# Shaping an antibody interface against an ACT domain-containing protein

The target was an ACT domain-containing protein from Eubacteriales, possibly a single domain of it. Its binding site spanned strands, neighbouring loops and part of a helix, mixing hydrophobic side chains with polar and charged ones.

Target sequence: MAIRQVSVFVENRPGKLHETLKMIADSGLNIRALSIAETKDFGILRLITSDTPKTIEVLSKESIINTTTVIAAKLEDRVGALCYVLDFLAQAEVNIEYIYAFTASEDFGAYVVIRVDDAQKAEEVLKAHNIPTLCEDDIKDI

Starting antibody Fv: VH: EVQLVESGGGLIQPGGSLRLSCAASGLTLSNNWMHWVRQAPGKGLEWVSVLYQTGNAAYADSVKGRFTISRNNSKNTLYLQMNSLRAEDTAIYYCARLARGGLDSWGQGTLVTVSS VL: DIQMTQSPSSVSASVGDRVTITCRASQGIDNLAAWYQQKPGKAPQLLIYATDLLESGVPPRFSGSGSGTDFTLTITSLQPEDFASYYCQQLDEYLRLTFGGGTKVEIK

Predicted structure:
Amino acid sequence: MAIRQVSVFVENRPGKLHETLKMIADSGLNIRALSIAETKDFGILRLITSDTPKTIEVLSKESIINTTTVIAAKLEDRVGALCYVLDFLAQAEVNIEYIYAFTASEDFGAYVVIRVDDAQKAEEVLKAHNIPTLCEDDIKDI
Amino acid sequence: EVQLVESGGGLIQPGGSLRLSCAASGLTLSNNWMHWVRQAPGKGLEWVSVLYQTGNAAYADSVKGRFTISRNNSKNTLYLQMNSLRAEDTAIYYCARLARGGLDSWGQGTLVTVSS
Amino acid sequence: DIQMTQSPSSVSASVGDRVTITCRASQGIDNLAAWYQQKPGKAPQLLIYATDLLESGVPPRFSGSGSGTDFTLTITSLQPEDFASYYCQQLDEYLRLTFGGGTKVEIK
Repeated sequence: MAIRQVSVFVENRPGKLHETLKMIADSGLNIRALSIAETKDFGILRLITSDTPKTIEVLSKESIINTTTVIAAKLEDRVGALCYVLDFLAQAEVNIEYIYAFTASEDFGAYVVIRVDDAQKAEEVLKAHNIPTLCEDDIKDI
Repeated sequence: EVQLVESGGGLIQPGGSLRLSCAASGLTLSNNWMHWVRQAPGKGLEWVSVLYQTGNAAYADSVKGRFTISRNNSKNTLYLQMNSLRAEDTAIYYCARLARGGLDSWGQGTLVTVSS
Repeated sequence: DIQMTQSPSSVSASVGDRVTITCRASQGIDNLAAWYQQKPGKAPQLLIYATDLLESGVPPRFSGSGSGTDFTLTITSLQPEDFASYYCQQLDEYLRLTFGGGTKVEIK
């Protein structure tokens, strides 16, 4: 089951990223995963939080945001675990646009967020190979 | 209150050059993503360019290589340098501010006419 | 570049009518669509951003909907001041814009 990433366009100026993160914290939202991708000229803050609808509501008042479908896939705590997962996607010709780690606690397990060109195909491939993925309800409770 | 005021339009022959200005008040240009948008007489809106915080820019294919967007922070003024002008560049040129996903502030526009 | 195909190009309508304008993006743009109103001789004015959020001061008879590639602007009870041209706009991940071709709403 795919989940939603909220992406925030952040101007390249001092303090802007901190302002954005403070707005999230002041709203009682927990960050489950984040990544900062810089284009040449501005940043994109990628977020998975405890409450996606609330995150959209809070940030859209002052920022340019969009939502994107991503996969959160479980990694075993073993050498080569990420490559193992990515090999299945590659064999199925699913293009991987980017990856970043979940910041969830060790008790929950290790997960990676994967953005792909075909999320439905990626989910089918990972399910066929018994690789667990998270749904929206899972990220609410961790 | 945000105000954007364009100037510098006029009549020019093909191949000529003009520099448009957009004086801003009520916002700081270096804290905003600023755009130029044009509209040929009787036609629709056409995006021209965006200026990023870094001073880098993106351009529509129709103007790339001929137009340059820039700003002067101390004067809080946005510019569009237009070179190698063509008849199809005839339009009203607007400066505008991008916020929250839309252009929420526009100037009144300045007319550029490229004609022999 | 992402293309925005807007239809219809014009609408003849009466005061009180419901008017619907559509835009289709050539590829997915998530919720990054906006709508503008332009009256003759004036600069455009933002009506709706992020697909369905009304700009301050815009009457509630205007609404937006859609996602992905298909977007709609609806005016639910046309008023005399609504006779104008309307444009959709997409915003891409590089902060570039593309406008639809426009829809002129005229008095029947």

Residues are numbered sequentially along each chain, not by an antibody scheme, and antibody residues are marked heavy or light. At the start, heavy Trp33 lay against a target patch that included Phe9, Phe42 and Ile64, while heavy CDR2 met target Asp41 and light CDR1 met target Asn66. All structures and binding effects here were computed, and only experiments could confirm them.

## Candidate 1: heavy Tyr52Arg

With heavy Tyr52Arg, predicted binding suffered greatly. In the parent, the best design so far, this CDR2 tyrosine rested against target Asp41 and Phe42. Arginine could in principle pair with the aspartate, but the variant could not be placed reliably, so losing the ring was only a possible cause.

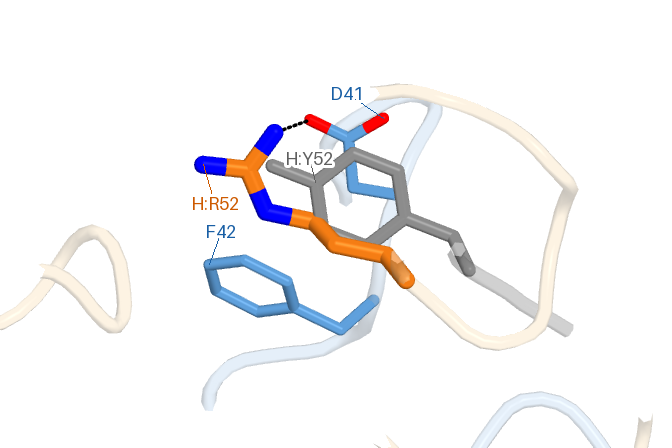
Heavy Tyr52Arg is shown with the old side chain gray, the new one orange, and target Asp41 and Phe42 blue. These views use one predicted model apiece and draw its polar contacts as dashes; some don't hold up in repeat predictions, and the text doesn't count them.

## Candidate 2: light Leu95Asn

Binding was evaluated for light Leu95Asn, which was predicted to hurt it severely. The CDR3 leucine had nestled against target Phe9 and Phe42. No dependable model of the new complex emerged, but a polar amide probably suited those hydrophobic rings poorly.

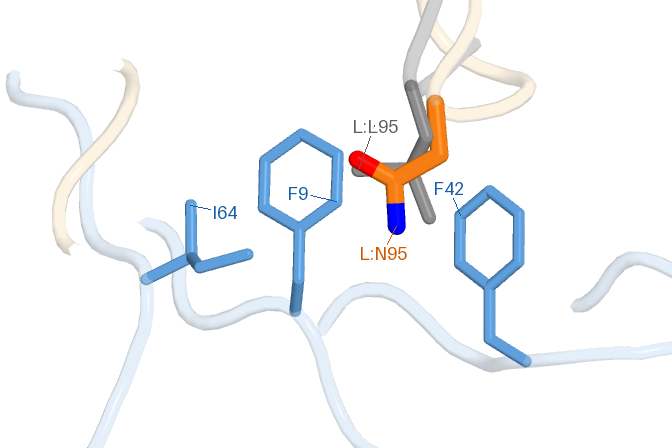
Light Leu95Asn is shown with target Phe9, Phe42 and Ile64.

## Candidate 3: heavy Tyr52Phe + heavy Asn56Met + light Tyr94Ile

For this variant, computed binding strength shrank sharply. It removed the hydroxyl of heavy Tyr52, the heavy Asn56 amide that hydrogen-bonded to target Asp41, and the light Tyr94 ring that grazed target Phe42. Losing polar groups near the aspartate may have mattered, but the pose was uncertain and no single substitution could be blamed.

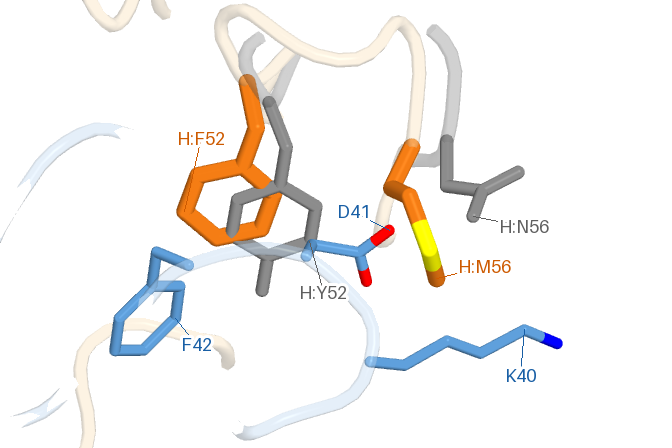
Heavy Tyr52Phe + heavy Asn56Met are laid onto the parent's pose beside target Lys40, Asp41 and Phe42.

## Candidate 4: light Leu32Phe

When introduced into the parent, light Leu32Phe impaired predicted binding. The CDR1 leucine had contacted target Asn66, and phenylalanine also reached target Phe9, Ile64 and Ile65. Wider contact did not explain the loss, though the ring may have been too bulky.

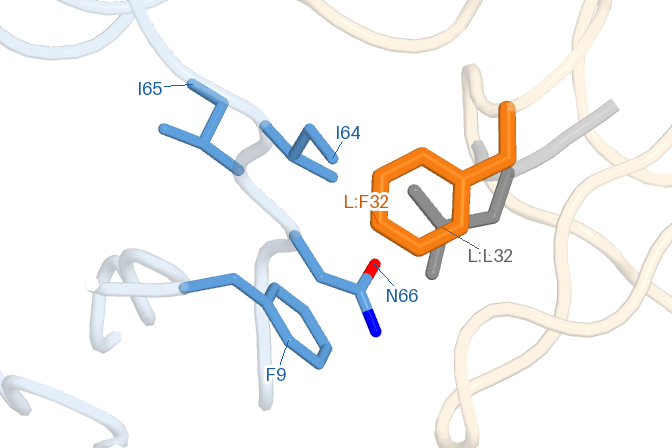
Light Leu32Phe is shown with target Phe9, Ile64, Ile65 and Asn66.

## Candidate 5: light Asn31Gln

With light Asn31Gln, modelled binding improved, and this candidate became the parent. The CDR1 asparagine had only brushed target Thr67, whereas glutamine made a backbone hydrogen bond to target Asn66. The benefit may therefore have come from how the loop sat rather than from the longer side chain's amide.

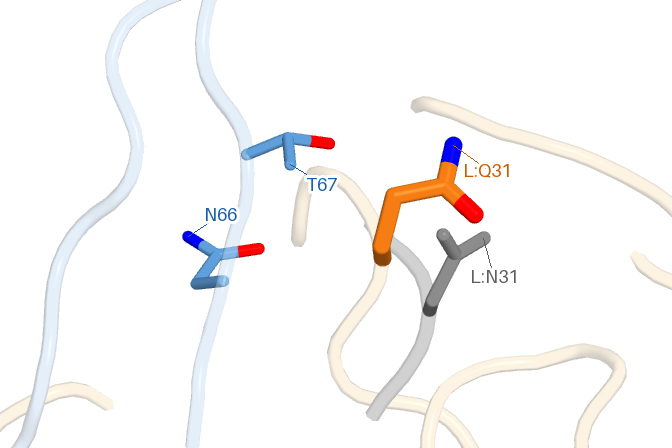
Light Asn31Gln is shown with target Asn66 and Thr67.

## Candidate 6: heavy Asn31Ser + light Leu53Lys + light Leu91Phe

Evaluated together, these substitutions helped predicted binding, and all were carried forward. In CDR3, light Leu91 had contacted target Ile64. Phenylalanine kept that contact, reached target Phe9 and Asn66, and made a backbone hydrogen bond to the latter. In CDR2, light Leu53 had skimmed target Ser60, while lysine lay against the oppositely charged target Glu57. Heavy position 31 stayed at the fringe of target Glu11 and Arg13.

Elsewhere, light CDR1 gained contacts, including a backbone hydrogen bond from light Asp30 to target Thr67, while heavy Trp33 and heavy Thr54 lost some. Aromatic packing and charge pairing were both plausible contributors, but this candidate could not separate them.

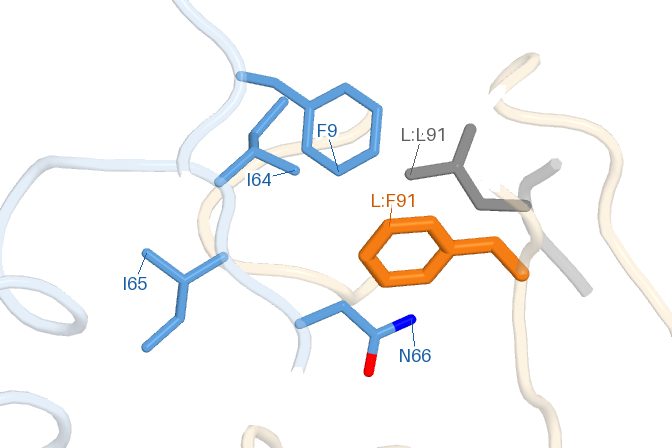
Light Leu91Phe is shown with target Phe9, Ile64, Ile65 and Asn66.

## Candidate 7: heavy Tyr52Trp + light Gln31Phe + light Phe91Leu

For this combination, expected binding strength fell steeply. Heavy Trp52 kept tyrosine's partners, but light Phe31 only grazed target Asn66, where glutamine had packed. Light Leu91 retained the backbone hydrogen bond while giving up the ring's packing against target Phe9, Ile64 and Asn66. Looser packing may have contributed, though each substitution's share was unresolved.

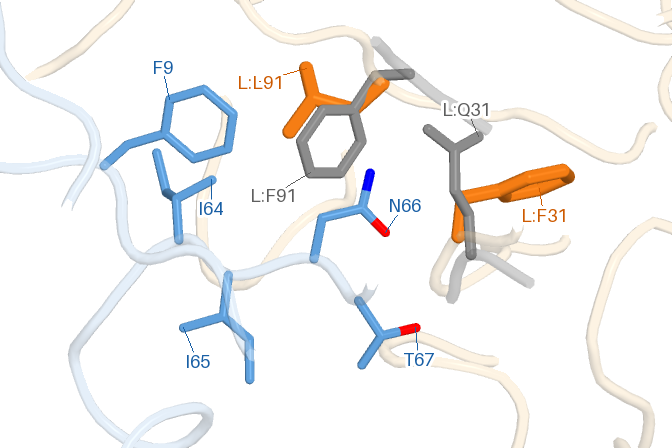
Light Phe91Leu + light Gln31Phe are shown with target Phe9 and Ile64 through Thr67.

## Candidate 8: heavy Trp33Tyr

Introducing heavy Trp33Tyr had little effect on predicted binding, and the parent was kept. The CDR1 tryptophan had covered target Glu11, Phe42 and Ile64, but the smaller tyrosine reached only the isoleucine. A new hydrogen bond between the backbones of light Asp30 and target Thr68 may have compensated.

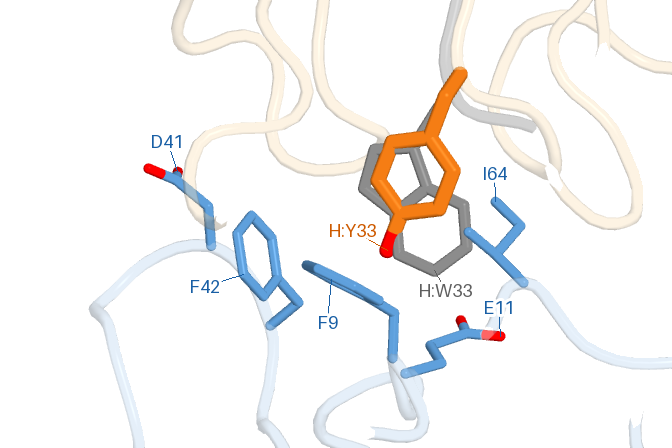
Heavy Trp33Tyr is shown with target Phe9, Glu11, Phe42 and Ile64.

## Candidate 9: light Gln31Gly

With light Gln31Gly, computed binding improved, giving a new parent. Glycine surrendered glutamine's packing against target Asn66, while heavy Trp33 regained target Phe9. The local contacts did not explain the gain. Since both glutamine and glycine improved on their predecessors, loop conformation may have mattered more here than side-chain size.

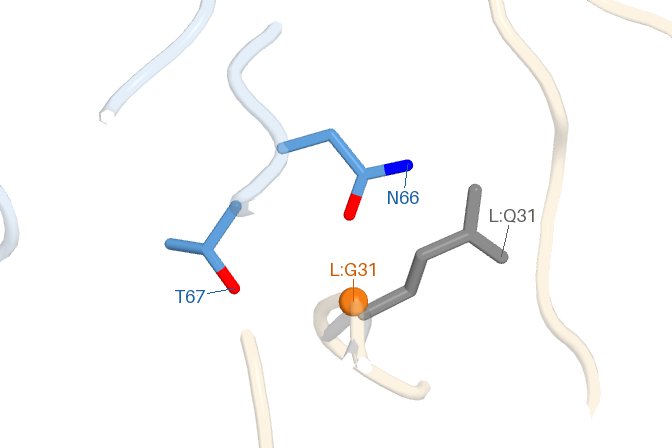
Light Gln31Gly is shown with target Asn66 and Thr67.

## Candidate 10: light Asp30Ser

Binding was modelled for light Asp30Ser, which neither clearly helped nor hurt and was not retained. The CDR1 aspartate had lain along target Thr68 and Thr69, hydrogen-bonding to target Thr67 and Thr69. Serine bonded to target Asn66 instead, suggesting that this polar strand offered alternative partners.

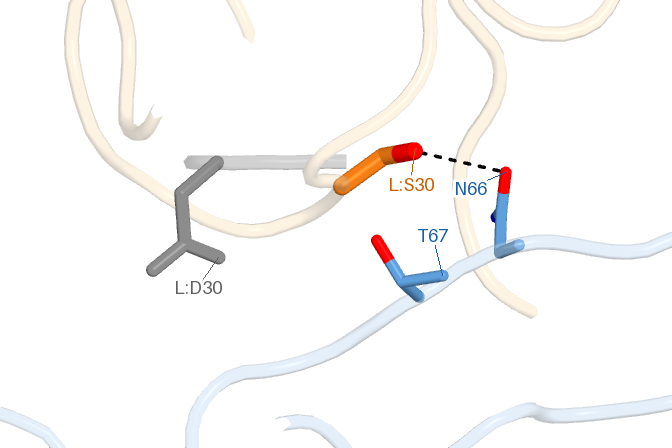
Light Asp30Ser is shown near target Asn66 and Thr67, with the parent laid onto the new pose.

## Candidate 11: heavy Tyr52Lys

For the heavy Tyr52Lys variant, predicted binding strength dropped sharply. Like tyrosine, lysine contacted target Asp41 and Phe42, and it even formed a salt bridge with the aspartate. Taken with the arginine result, this suggested that a flexible, positive side chain could not replace the fit of the tyrosine ring.

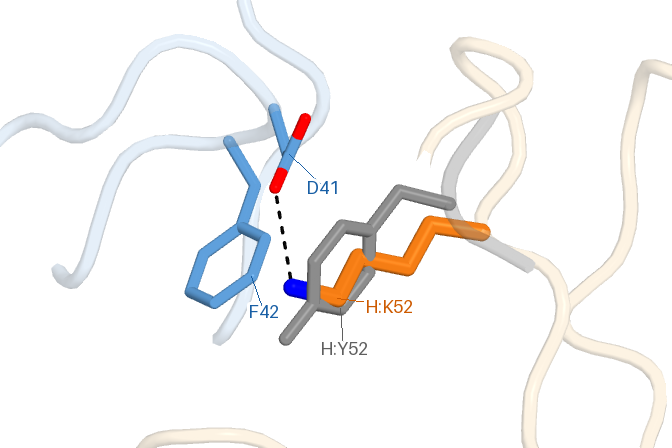
Heavy Tyr52Lys is shown with target Asp41 and Phe42.

## Candidate 12: heavy Trp33Tyr + heavy Ala57Gly + light Tyr94Glu

When introduced together, these substitutions left modelled binding about the same, so the parent stood. Heavy Tyr33 again held only target Ile64, heavy position 57 still lacked a stable contact, and light position 94 still just brushed target Phe42. Heavy Arg100 reached target Ser60 and light Asp30 formed a salt bridge with target Arg115, perhaps offsetting the lost packing.

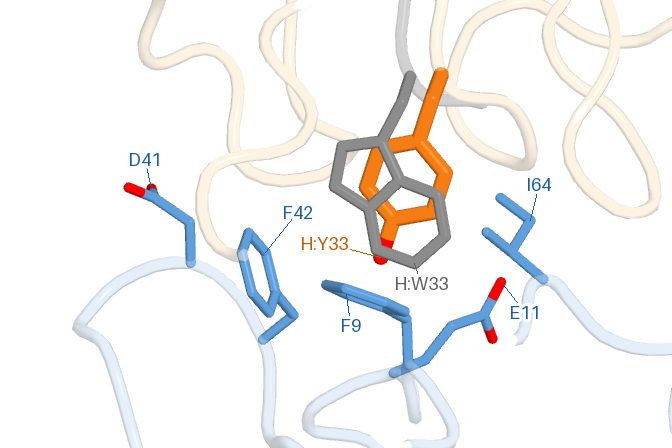
Heavy Trp33Tyr is shown with target Phe9, Glu11, Phe42 and Ile64.

## Candidate 13: light Gly28Arg

With light Gly28Arg, predicted binding was essentially unaffected, and glycine stayed. This CDR1 position had been marginally in contact with target Arg115 and Asp117. Arginine found no lasting partner, so its charge apparently went unused.

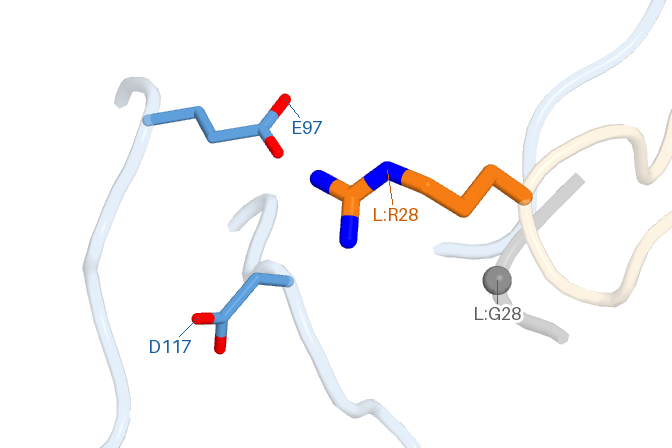
Light Gly28Arg is shown with target Glu97 and Asp117.

## Candidate 14: light Leu95Ile

Binding was computed for light Leu95Ile, which made little difference and was not adopted. Isoleucine preserved leucine's contacts with target Phe9 and Phe42. Set against the large loss with asparagine, this suggested that hydrophobicity mattered more than branching.

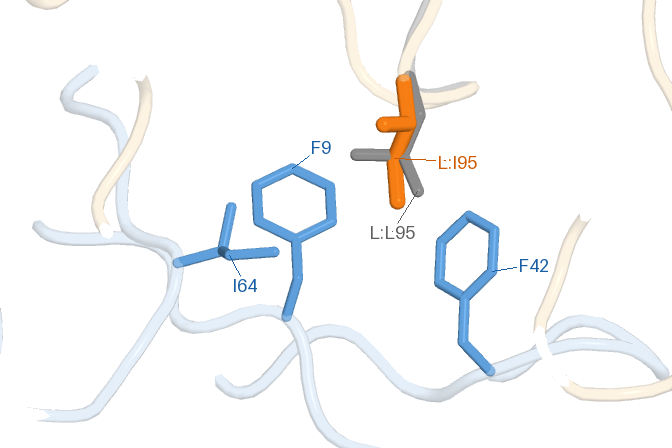
Light Leu95Ile is shown with target Phe9, Phe42 and Ile64.

## Candidate 15: light Phe91Leu

For the light Phe91Leu variant, expected binding strength shrank, so phenylalanine stayed. Leucine kept target Phe9 and the backbone hydrogen bond but no longer packed against target Ile64 or Asn66. Heavy Trp33 also lost target Phe42, and light Asp30 lost its bond to target Thr67. This isolated reversion supported a role for the ring in candidate 6, perhaps partly through steadying other contacts.

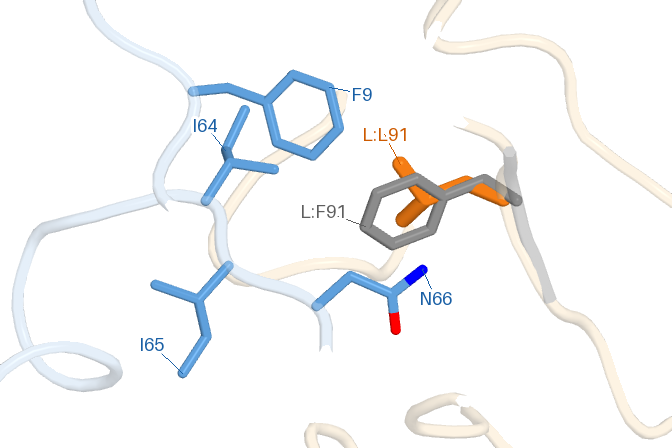
Light Phe91Leu is shown with target Phe9, Ile64, Ile65 and Asn66.

## The resulting design and the target's preferences

Candidate 9 was the best overall, with far better predicted binding than the start and a confidently modelled interface. It carried heavy Asn31Ser + light Asn31Gly + light Leu53Lys + light Leu91Phe.

Final sequence: VH: EVQLVESGGGLIQPGGSLRLSCAASGLTLSSNWMHWVRQAPGKGLEWVSVLYQTGNAAYADSVKGRFTISRNNSKNTLYLQMNSLRAEDTAIYYCARLARGGLDSWGQGTLVTVSS VL: DIQMTQSPSSVSASVGDRVTITCRASQGIDGLAAWYQQKPGKAPQLLIYATDKLESGVPPRFSGSGSGTDFTLTITSLQPEDFASYYCQQFDEYLRLTFGGGTKVEIK

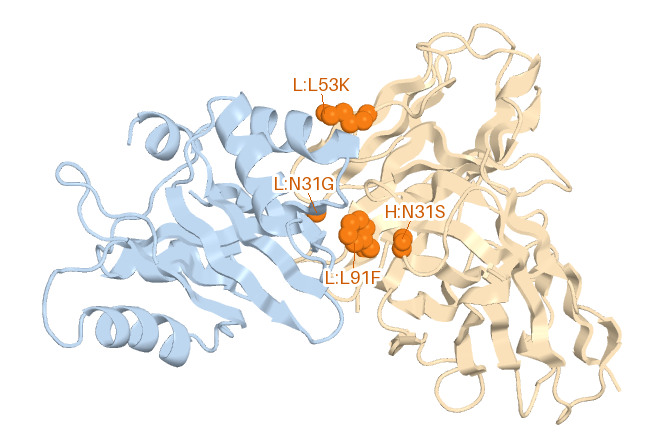
The final complex is shown with the target pale blue, the antibody pale orange, and side chains that differ from the start as orange spheres.

The predictions favored hydrophobic cover for target Phe9, Phe42 and Ile64: phenylalanine at light 91, leucine or isoleucine at light 95, tyrosine at heavy 52, and tryptophan or tyrosine at heavy 33. Beside the target's polar strand, they favored glycine at light 31 and accepted aspartate or serine at light 30.

Polar partners surrounded this core in the final model. Heavy Thr54 and heavy Asn56 hydrogen-bonded to target Asp41, and salt bridges joined light Lys53 to target Glu57 and light Glu93 to target Arg46, although none of these was tested alone.

The predictions argued against a positive side chain at heavy 52, a polar amide at light 95, a bulky ring at light 32, and giving up the ring at light 91.